Designing a minibinder against a TlpA family protein disulfide reductase

How can a small helical protein grip a surface made largely of loops? This site on a TlpA family protein disulfide reductase from a Flavobacteriales bacterium mixes aromatic and aliphatic side chains with glutamates and several glycines. The greasy groups invite burial, while the glycines offer little but polar backbone, so a binder has to accommodate both.

Target sequence: MTRGRPAPELKVARWVDADGHPTGPQTFAQRKGLFKVVFCFQAWCQGCHSMGFPALKKLVEALQGEGRVSFLAIQTVFEGRAENTWEAMLKVQKEYGLGIPFGHDVAEEGEFPHTMIEFGTGGTPWFLLIDQQDRLVFGNFHLDTEKAIAFIRGTLEEPGA

Starting binder, 63 residues: SKRANKLIAVRYLVYKFAMKEEYDIIANPEKLLEIAKEEFPEVAKDMTLEEFKELKEEVIKEL

Co-folded model of the target and the binder:
């Protein structure tokens, strides 16, 4: 049975909580024992709005009430720095109203965001699934929401989860 | 590292055009390198076609 690789820790410095209030860095260490879903986006990204956030919404609606699944959205800014601002991220959080924290991970010109580097993301939209042992078990721009929900629920039903 | 940043840029371009289903562009390393130098000049300025092809092969294995 193939296991995921150990996930790096999140190194995103700037966050808002579920209600849009500034908060400290969000980490997997804070979420020990939970299943983590991380969604990477940019405010200007059409695929994020047409495909990514709708898929994330389905996951949140199916799983957030469980209490053992944690959701995070991160704006990984590697282009369009004049458009993909902190303020634009706040507007996106309000637009979708998912009740999850949002992080802002912006790189200097000529560099890439920490999340993009550490997790090897291919741009935006991008989904990362990190299991209860902090293993990265999925990373891709496309997520079959029904299969993902079933998979995640399966990990919650196992002994020791 | 400088190679890691180059790999990230190549990965972004391959996935970008794969999402658009523009596989003819993906199959054209000279054109992709040209685009990489336009979009990520600091990262790609000293990238040779041979290095680009090596990085592209690494990305393709991820798919």
């Amino acid at each position: 049975m193939t296991r995921g690789r150990p996930a790096p820790e999140l190194k995103v410095a700037r966050w808002v909580d579920a209600d849009g209030h500034p908060t400290g860095p969000q980490t997997f260490a804070q979420r020990k024992g939970l299943f983590k879903v991380v969604f990477c986006f940019q405010a200007w990204c059409q695929g994020c709005h047409s495909m990514g956030f709708p898929a994330l919404k389905k996951l949140v609606e199916a799983l957030q009430g469980e209490g053992r699944v944690s959701f995070l959205a991160i704006q990984t800014v590697f282009e369009g720095r004049a458009e993909n601002t902190w303020e634009a991220m706040l507007k996106v959080q309000k637009e979708y109203g998912l009740g999850i924290p949002f992080g802002h991970d912006v790189a200097e010109e000529g560099e890439f965001p920490h999340t993009m580097i550490e997790f090897g993301t291919g741009g935006t939209p991008w989904f990362l699934l990190i299991d209860q042992q902090d293993r990265l078990v999925f990373g891709n721009f496309h997520l079959d929401t029904e299969k993902a929900i079933a998979f995640i629920r399966g990990t919650l039903e196992e002994p020791g989860a | 590292s400088k190679r890691a940043n180059k790999l990230i840029a190549v990965r972004y371009l391959v996935y970008k055009f794969a999402m658009k289903e523009e596989y003819d562009i993906i199959a054209n390393p000279e054109k992709l390198l040209e685009i990489a130098k336009e979009e990520f000049p600091e990262v790609a300025k000293d990238m040779t076609l041979e290095e680009f092809k090596e990085l592209k092969e690494e990305v393709i294995k991820e798919l």

All structures and binding calls here come from computation, and none from measurement. Every replacement is made in the binder, and each variant is compared with the parent sequence, meaning the best design up to that point.

1. Problem: What happens when R11E reverses a charge on the binder's first helix and E42D shortens an acid on its fourth? Solution: Predicted affinity falls. In the parent sequence, Arg11 lies against target Gly120 and Gly122, and Glu42 against target Gly110. The variant cannot be placed reliably on the target, so its new contacts are unknown.

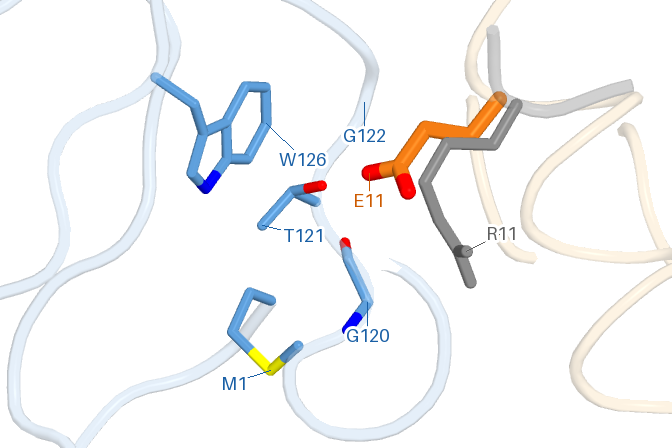
R11E near target Gly120, Thr121 and Gly122, with the old side chain gray, the new one orange and target residues blue. Here and below, any dashes link polar atoms that lie close in one sampled model; the text follows the consensus of the predictions, so the two can differ.

2. Problem: How does the first helix respond to R11T, Y12F and M19V? Solution: The variant ranks lower, and its binding mode is uncertain. Binder Tyr12 touches target Phe78 and hydrogen-bonds to target Glu79, using a hydroxyl that phenylalanine lacks. Threonine and valine also have less reach than Arg11 and Met19, the latter a neighbor of target Phe141. Any of these differences could matter.

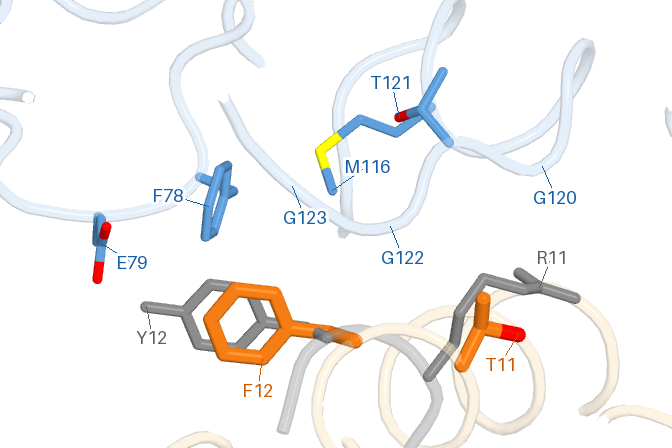
Y12F and R11T, with target Phe78, Glu79 and Gly120 through Gly123.

3. Problem: What do N5V, A9R and E42K do together? Solution: They are predicted to be harmful. Binder Asn5 and Ala9 both sit against target Phe112, and Glu42 meets target Gly110. Arginine may be too bulky for an alanine's place, but without a dependable model of the complex that remains a guess.

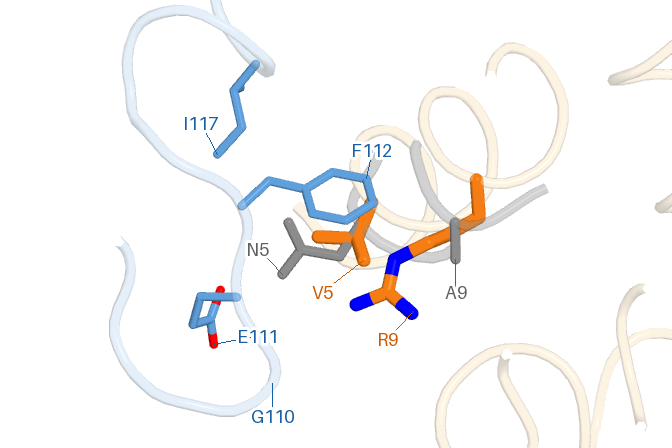
A9R and N5V beside target Gly110, Glu111, Phe112 and Ile117.

4. Problem: How does the first helix fare with I8F, which adds a ring, and R11Q, which removes a charge? Solution: Predicted affinity falls sharply, and no clear pose emerges. Binder Ile8 nestles among target Phe112, Met116 and Ile117, where a rigid ring may not fit. Arg11's contact with the target glycines could suffer as well.

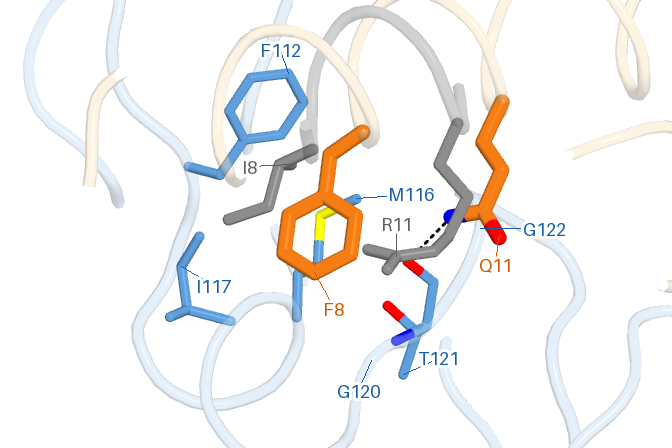
I8F and R11Q, with target Phe112, Met116, Ile117 and Gly120 through Gly122.

5. Problem: What if I8F is paired with F40M, in a binder loop? Solution: Predicted affinity is lower. Both original residues touch target Phe112, and methionine trades the flat face of Phe40 for a flexible chain. The variant's placement is unresolved, so although Arg11 is intact this time, the cost cannot be assigned to I8F alone.

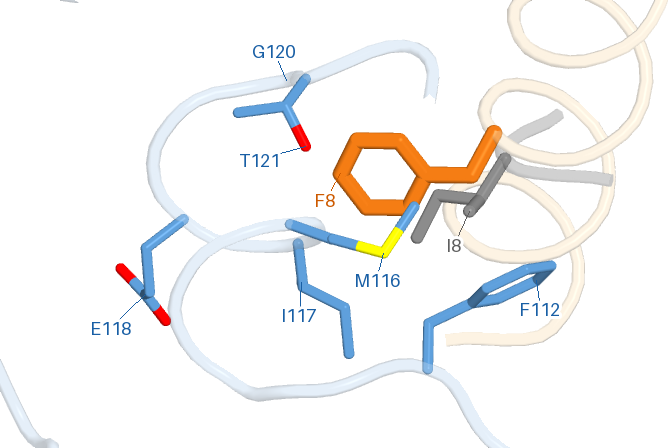
I8F among target Phe112, Met116 and Ile117.

6. Problem: What is the effect of N5R, M19Q and E42D? Solution: The set is predicted to be tolerated, ranking about level with the parent sequence, which stays in place. Like Asn5, binder Arg5 touches target Phe112, and it adds a salt bridge to target Glu111 and a hydrogen bond to the Gly110 backbone. Gln19 keeps Met19's contact with target Phe141, while the shorter Asp42 only grazes Gly110. Arg11 gains a hydrogen bond to the backbone of target Gly120. The added polar bonds bring no net gain, perhaps because water competes for them.

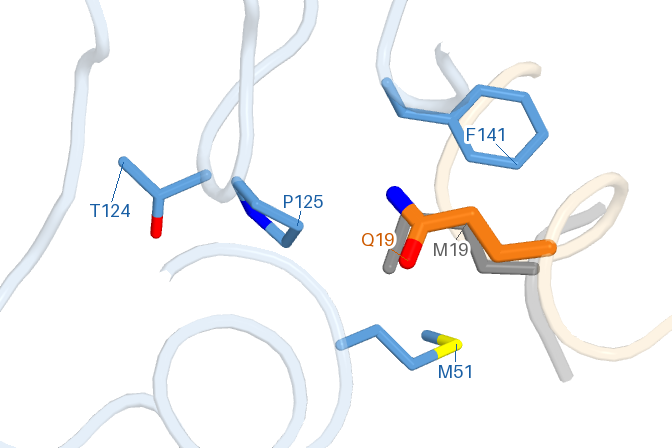
M19Q near target Thr124, Pro125 and Phe141.

7. Problem: What follows when R11E is combined with Y15F? Solution: This variant ranks far lower and has no trustworthy pose. Binder Tyr15 lies against target Gly122, Trp126 and Phe141, and phenylalanine removes only its hydroxyl. The charge reversal at position 11 is chemically more drastic and appeared in variant 1 too, though neither case isolates it.

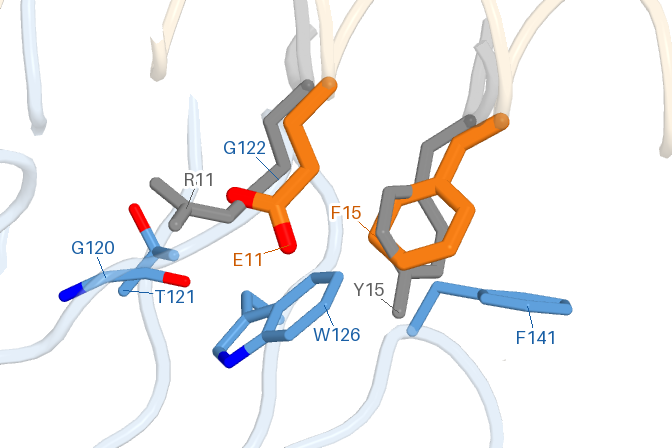
Y15F and R11E, with target Gly120 through Gly122, Trp126 and Phe141.

8. Problem: Where do R11W, F40H and E42Q leave the design? Solution: They are predicted to be severely damaging. A broad indole replaces the flexible arginine beside target Gly120 and Gly122, a smaller polar ring replaces the one against target Phe112, and the acid beside target Gly110 becomes neutral. The modelled complex is too uncertain to show which matters.

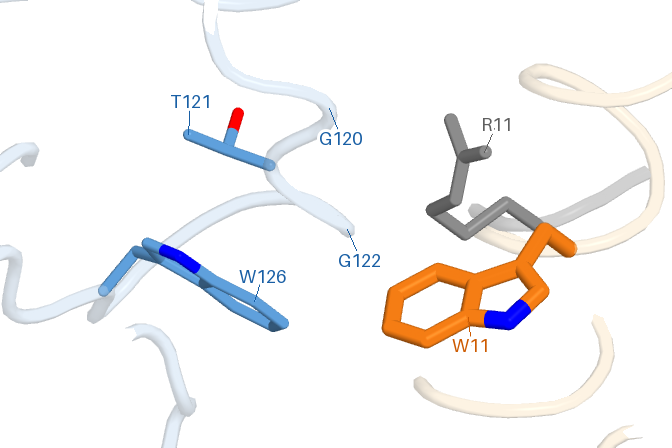
R11W beside target Gly120, Thr121, Gly122 and Trp126.

9. Problem: How do the isomer swap I8L and the loop replacement F40N compare with the parent sequence? Solution: The pair ranks lower, with no settled position on the target. Leucine keeps the greasiness of binder Ile8 but branches differently, and asparagine removes the ring of Phe40. Both originals touch target Phe112, so poorer cover of that residue is a plausible cause.

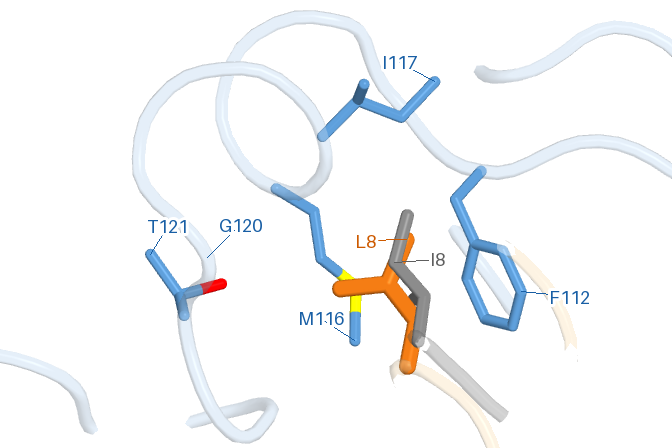
I8L with target Phe112, Met116, Ile117, Gly120 and Thr121.

10. Problem: What comes of Y15M and M19E in the first helix, with V43S in the fourth? Solution: Predicted affinity drops steeply. Binder Tyr15 and Met19 share target Phe141, while Val43 touches target Phe112. Offering an acid and a hydroxyl to these rings may weaken hydrophobic contact at both, although no reliable pose is available to check.

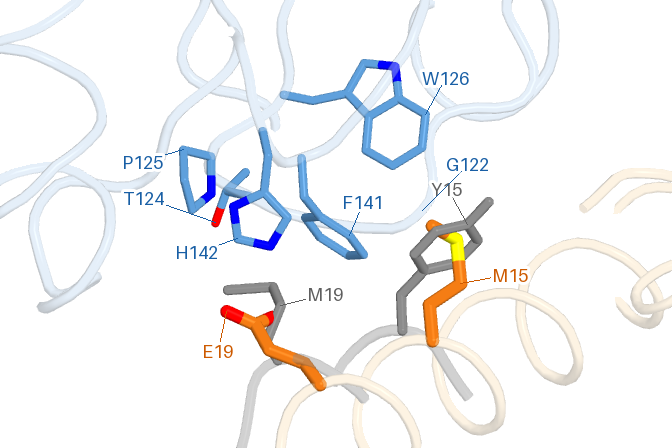
Y15M and M19E near target Pro125, Trp126 and Phe141.

11. Problem: How does the first helix take R11S, Y15L and M19I? Solution: The combination is predicted to be harmful. Positions 15 and 19, which face target Phe141 in the parent sequence, remain hydrophobic but change shape. Serine has little of Arg11's reach toward the target glycines. With the binding mode undetermined, these effects cannot be separated.

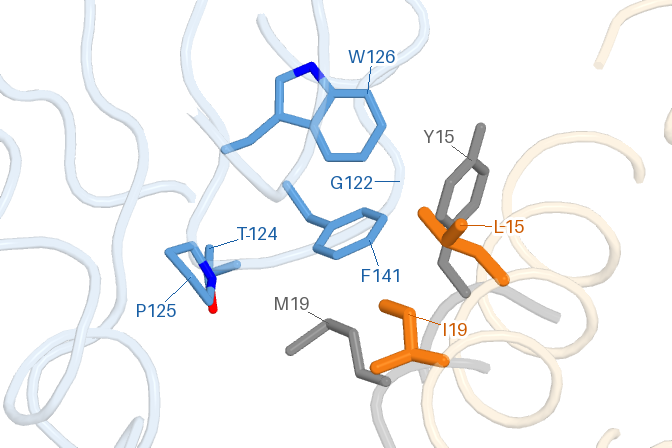
Y15L and M19I near target Gly122, Trp126 and Phe141.

12. Problem: What do three aliphatic replacements, I8L, R11V and F40L, produce? Solution: Predicted affinity is much lower, and the binder finds no convincing placement. The original residues span the target from Phe112 to Gly122. The new ones are all greasy, which suggests that hydrophobic character alone does not satisfy this surface.

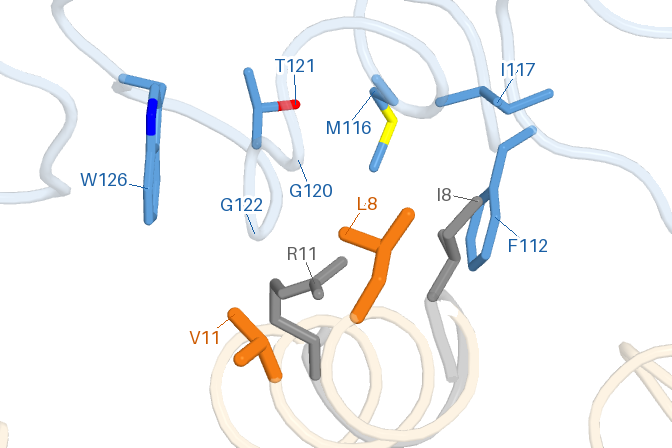
I8L and R11V, with target Phe112, Met116, Ile117 and Gly120 through Gly122.

13. Problem: What happens when I8Q makes one position polar and E42I makes another nonpolar? Solution: Predicted affinity rises greatly. Binder Gln8 keeps Ile8's contacts with target Phe112, Met116 and Ile117 and adds a hydrogen bond to the Thr121 backbone. Its methylenes can lie against greasy groups while its amide pairs with the loop, something leucine and phenylalanine cannot offer. Ile42 touches target Glu109 as well as Gly110, and removing an acid here may ease repulsion. Asn5 also gains contact with target Glu111 and a hydrogen bond to the Phe112 backbone. The replacements share the credit, and both enter the parent sequence.

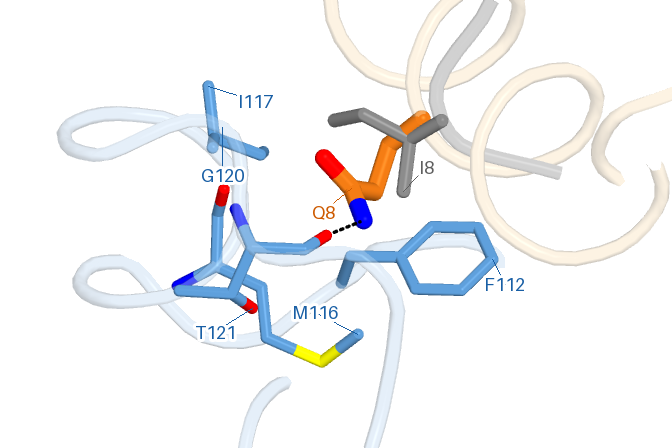
I8Q with target Phe112, Met116, Ile117, Gly120 and Thr121.

14. Problem: How does the first helix respond when A4I enlarges one side chain and Y15N shrinks another? Solution: The pair is predicted to be advantageous. Binder Ala4 hardly reaches target Ile117, whereas Ile4 rests against it. Asn15 retains target Gly122 and Trp126 but gives up Phe141, which binder Ala18 now meets, and Met19 gains target Pro125. Removing the large ring may let the helix settle differently. Although Asn5 loses its recent gains, both replacements join the parent sequence.

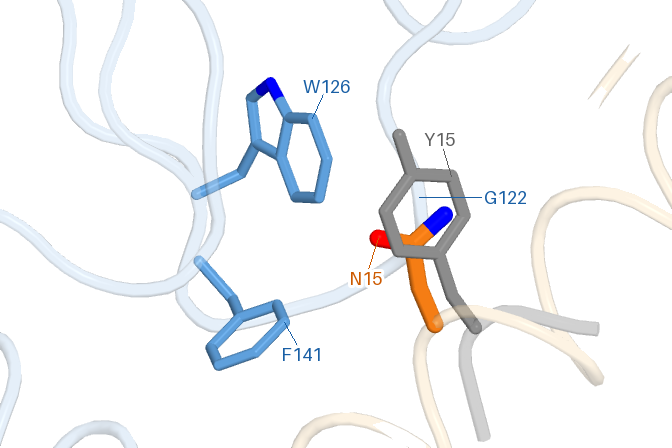
Y15N near target Gly122, Trp126 and Phe141.

15. Problem: What is the result of R11H together with E62D, near the binder's C-terminus? Solution: The variant ranks far lower. Where Arg11 lies against target Gly120 and Gly122, His11 touches Thr121 and Gly122 and hydrogen-bonds to the Gly120 and Thr121 backbone. Asn15 gains a bond to the Gly122 backbone too. However, Asn5 loses target Phe112 and Ala18 loses target Phe141. Position 62 makes no lasting target contact in either form, so histidine is the likelier cause, perhaps by shifting the helix off those rings.

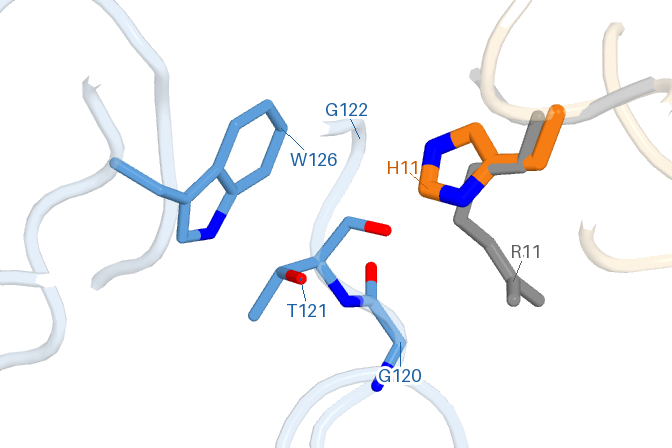
R11H beside target Gly120, Thr121, Gly122 and Trp126.

16. Problem: How do N5Y, N15D and E62Q affect the design? Solution: They are predicted to be very harmful, and the pose becomes unreliable. Tyrosine adds bulk where binder Asn5 meets target Phe112, though the long arginine was tolerated there in variant 6. Aspartate puts a charge where Asn15 meets target Gly122 and Trp126, which could be costly to bury. Glu62 lies outside the interface.

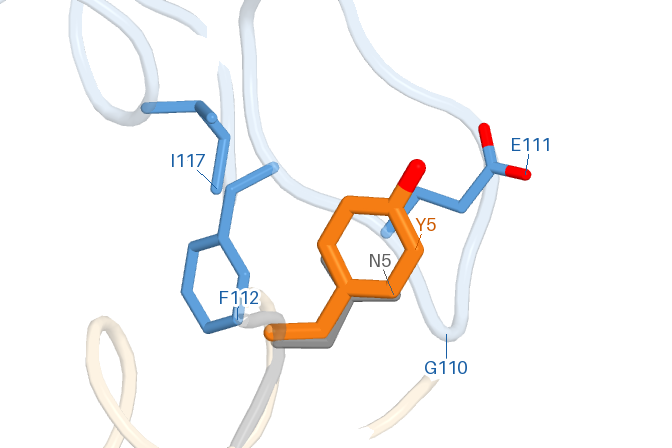
N5Y, with the variant laid onto the earlier design's pose, near target Gly110, Glu111, Phe112 and Ile117.

17. Problem: What do N5Q in the first helix and F40S in the loop bring about? Solution: Predicted affinity falls a long way. Binder Gln5 exchanges Asn5's packing against target Phe112 for a hydrogen bond to its backbone and contact with Glu111. Ser40 loses the hold that Phe40 has on Phe112, Ile42 leaves target Glu109 and Gly110, and Met19 leaves target Pro125. The ring at position 40 may therefore help keep the neighboring helix in place.

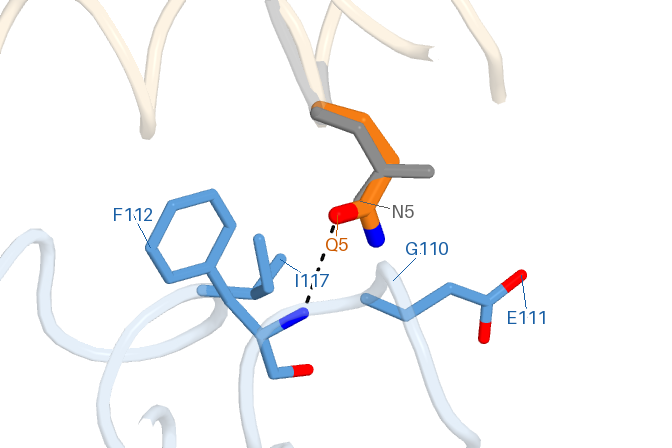
N5Q beside target Gly110, Glu111, Phe112 and Ile117.

18. Problem: How does a variant carrying Y12E, F40Y and F52V fare? Solution: It ranks higher, and all three replacements pass into the parent sequence. Binder Tyr12 at this stage touches target Phe78 and Gly123, whereas Glu12 touches Phe78 and Gly122. Tyr40 preserves the aromatic contact with target Phe112, and neither residue at position 52 steadily engages the target. These modest contact changes do not explain the gain.

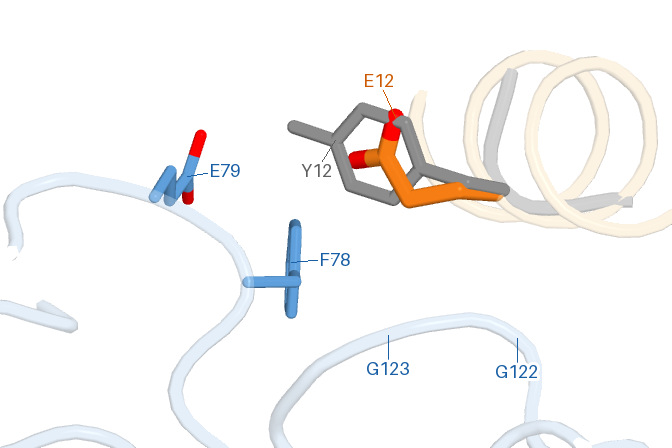
Y12E near target Phe78, Glu79, Gly122 and Gly123.

19. Problem: What happens when R11Y and A18L are placed in the first helix? Solution: Predicted affinity is far lower. Binder Tyr11 keeps Arg11's contacts with target Gly120 and Gly122, adds Thr121 and Trp126, and hydrogen-bonds to the Gly120 backbone. Leu18 touches target Phe141, as Ala18 does. Yet binder Glu12 now sits close to target Glu79. Repulsion between these acids, with no Arg11 nearby to offset it, may outweigh the added contact.

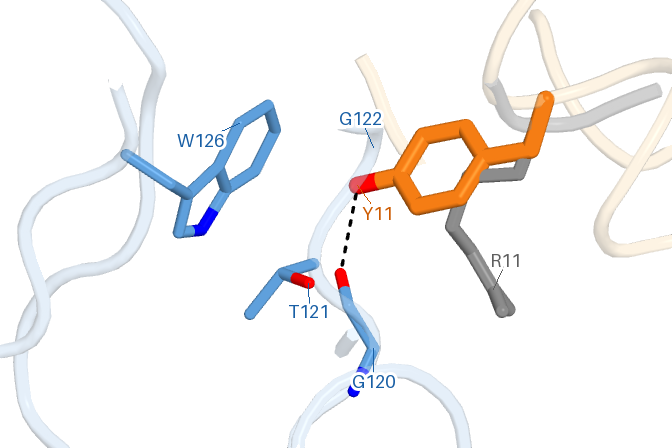
R11Y beside target Gly120, Thr121, Gly122 and Trp126.

The best design overall is variant 18, which carries A4I, I8Q, Y12E, Y15N, F40Y, E42I and F52V. It ranks far higher than the starting binder, and its interface is predicted with confidence.

Final binder: SKRINKLQAVRELVNKFAMKEEYDIIANPEKLLEIAKEEYPIVAKDMTLEEVKELKEEVIKEL

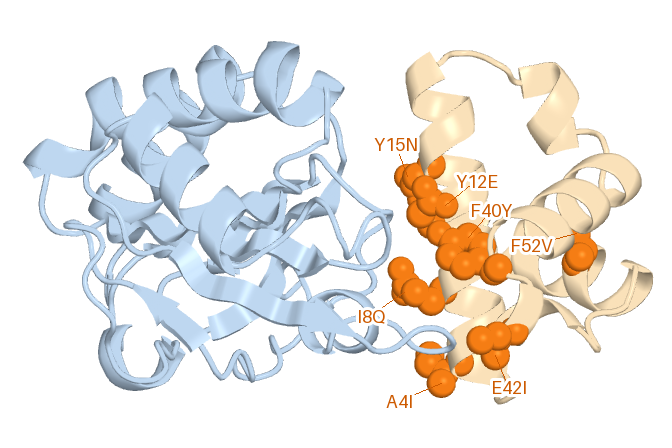
The final complex, with the target pale blue, the binder pale orange and side chains that differ from the start as orange spheres.

What does this target want from a binder? The predictions favor a first helix that covers the exposed hydrophobic groups while following the glycine-rich loop. At one end, binder Ile4 meets target Ile117, and compact Asn5 and Ala9 meet target Phe112. Gln8 combines hydrophobic contact with a hydrogen bond to the target's Thr121 backbone. Arg11 lies along target Gly120 and Gly122, and every variant replacing it ranks lower, though always alongside other changes. Glu12 touches target Phe78, small neutral Asn15 meets target Trp126, and Ala18 and Met19 cover target Phe141. Beyond this helix, the predictions favor phenylalanine or tyrosine at position 40 against target Phe112, with nonpolar Ile42 and Val43 beside target Gly110.

They disfavor variants that give up Arg11 or the six-membered ring at position 40, put phenylalanine or leucine at position 8, place an acid at position 15, or bring Glu12 close to target Glu79. Because the replacements come in groups, these preferences are inferences. Extra hydrogen bonds alone do not raise predicted affinity here, and they appear to help only when the surrounding contacts with the target's aromatic rings are kept.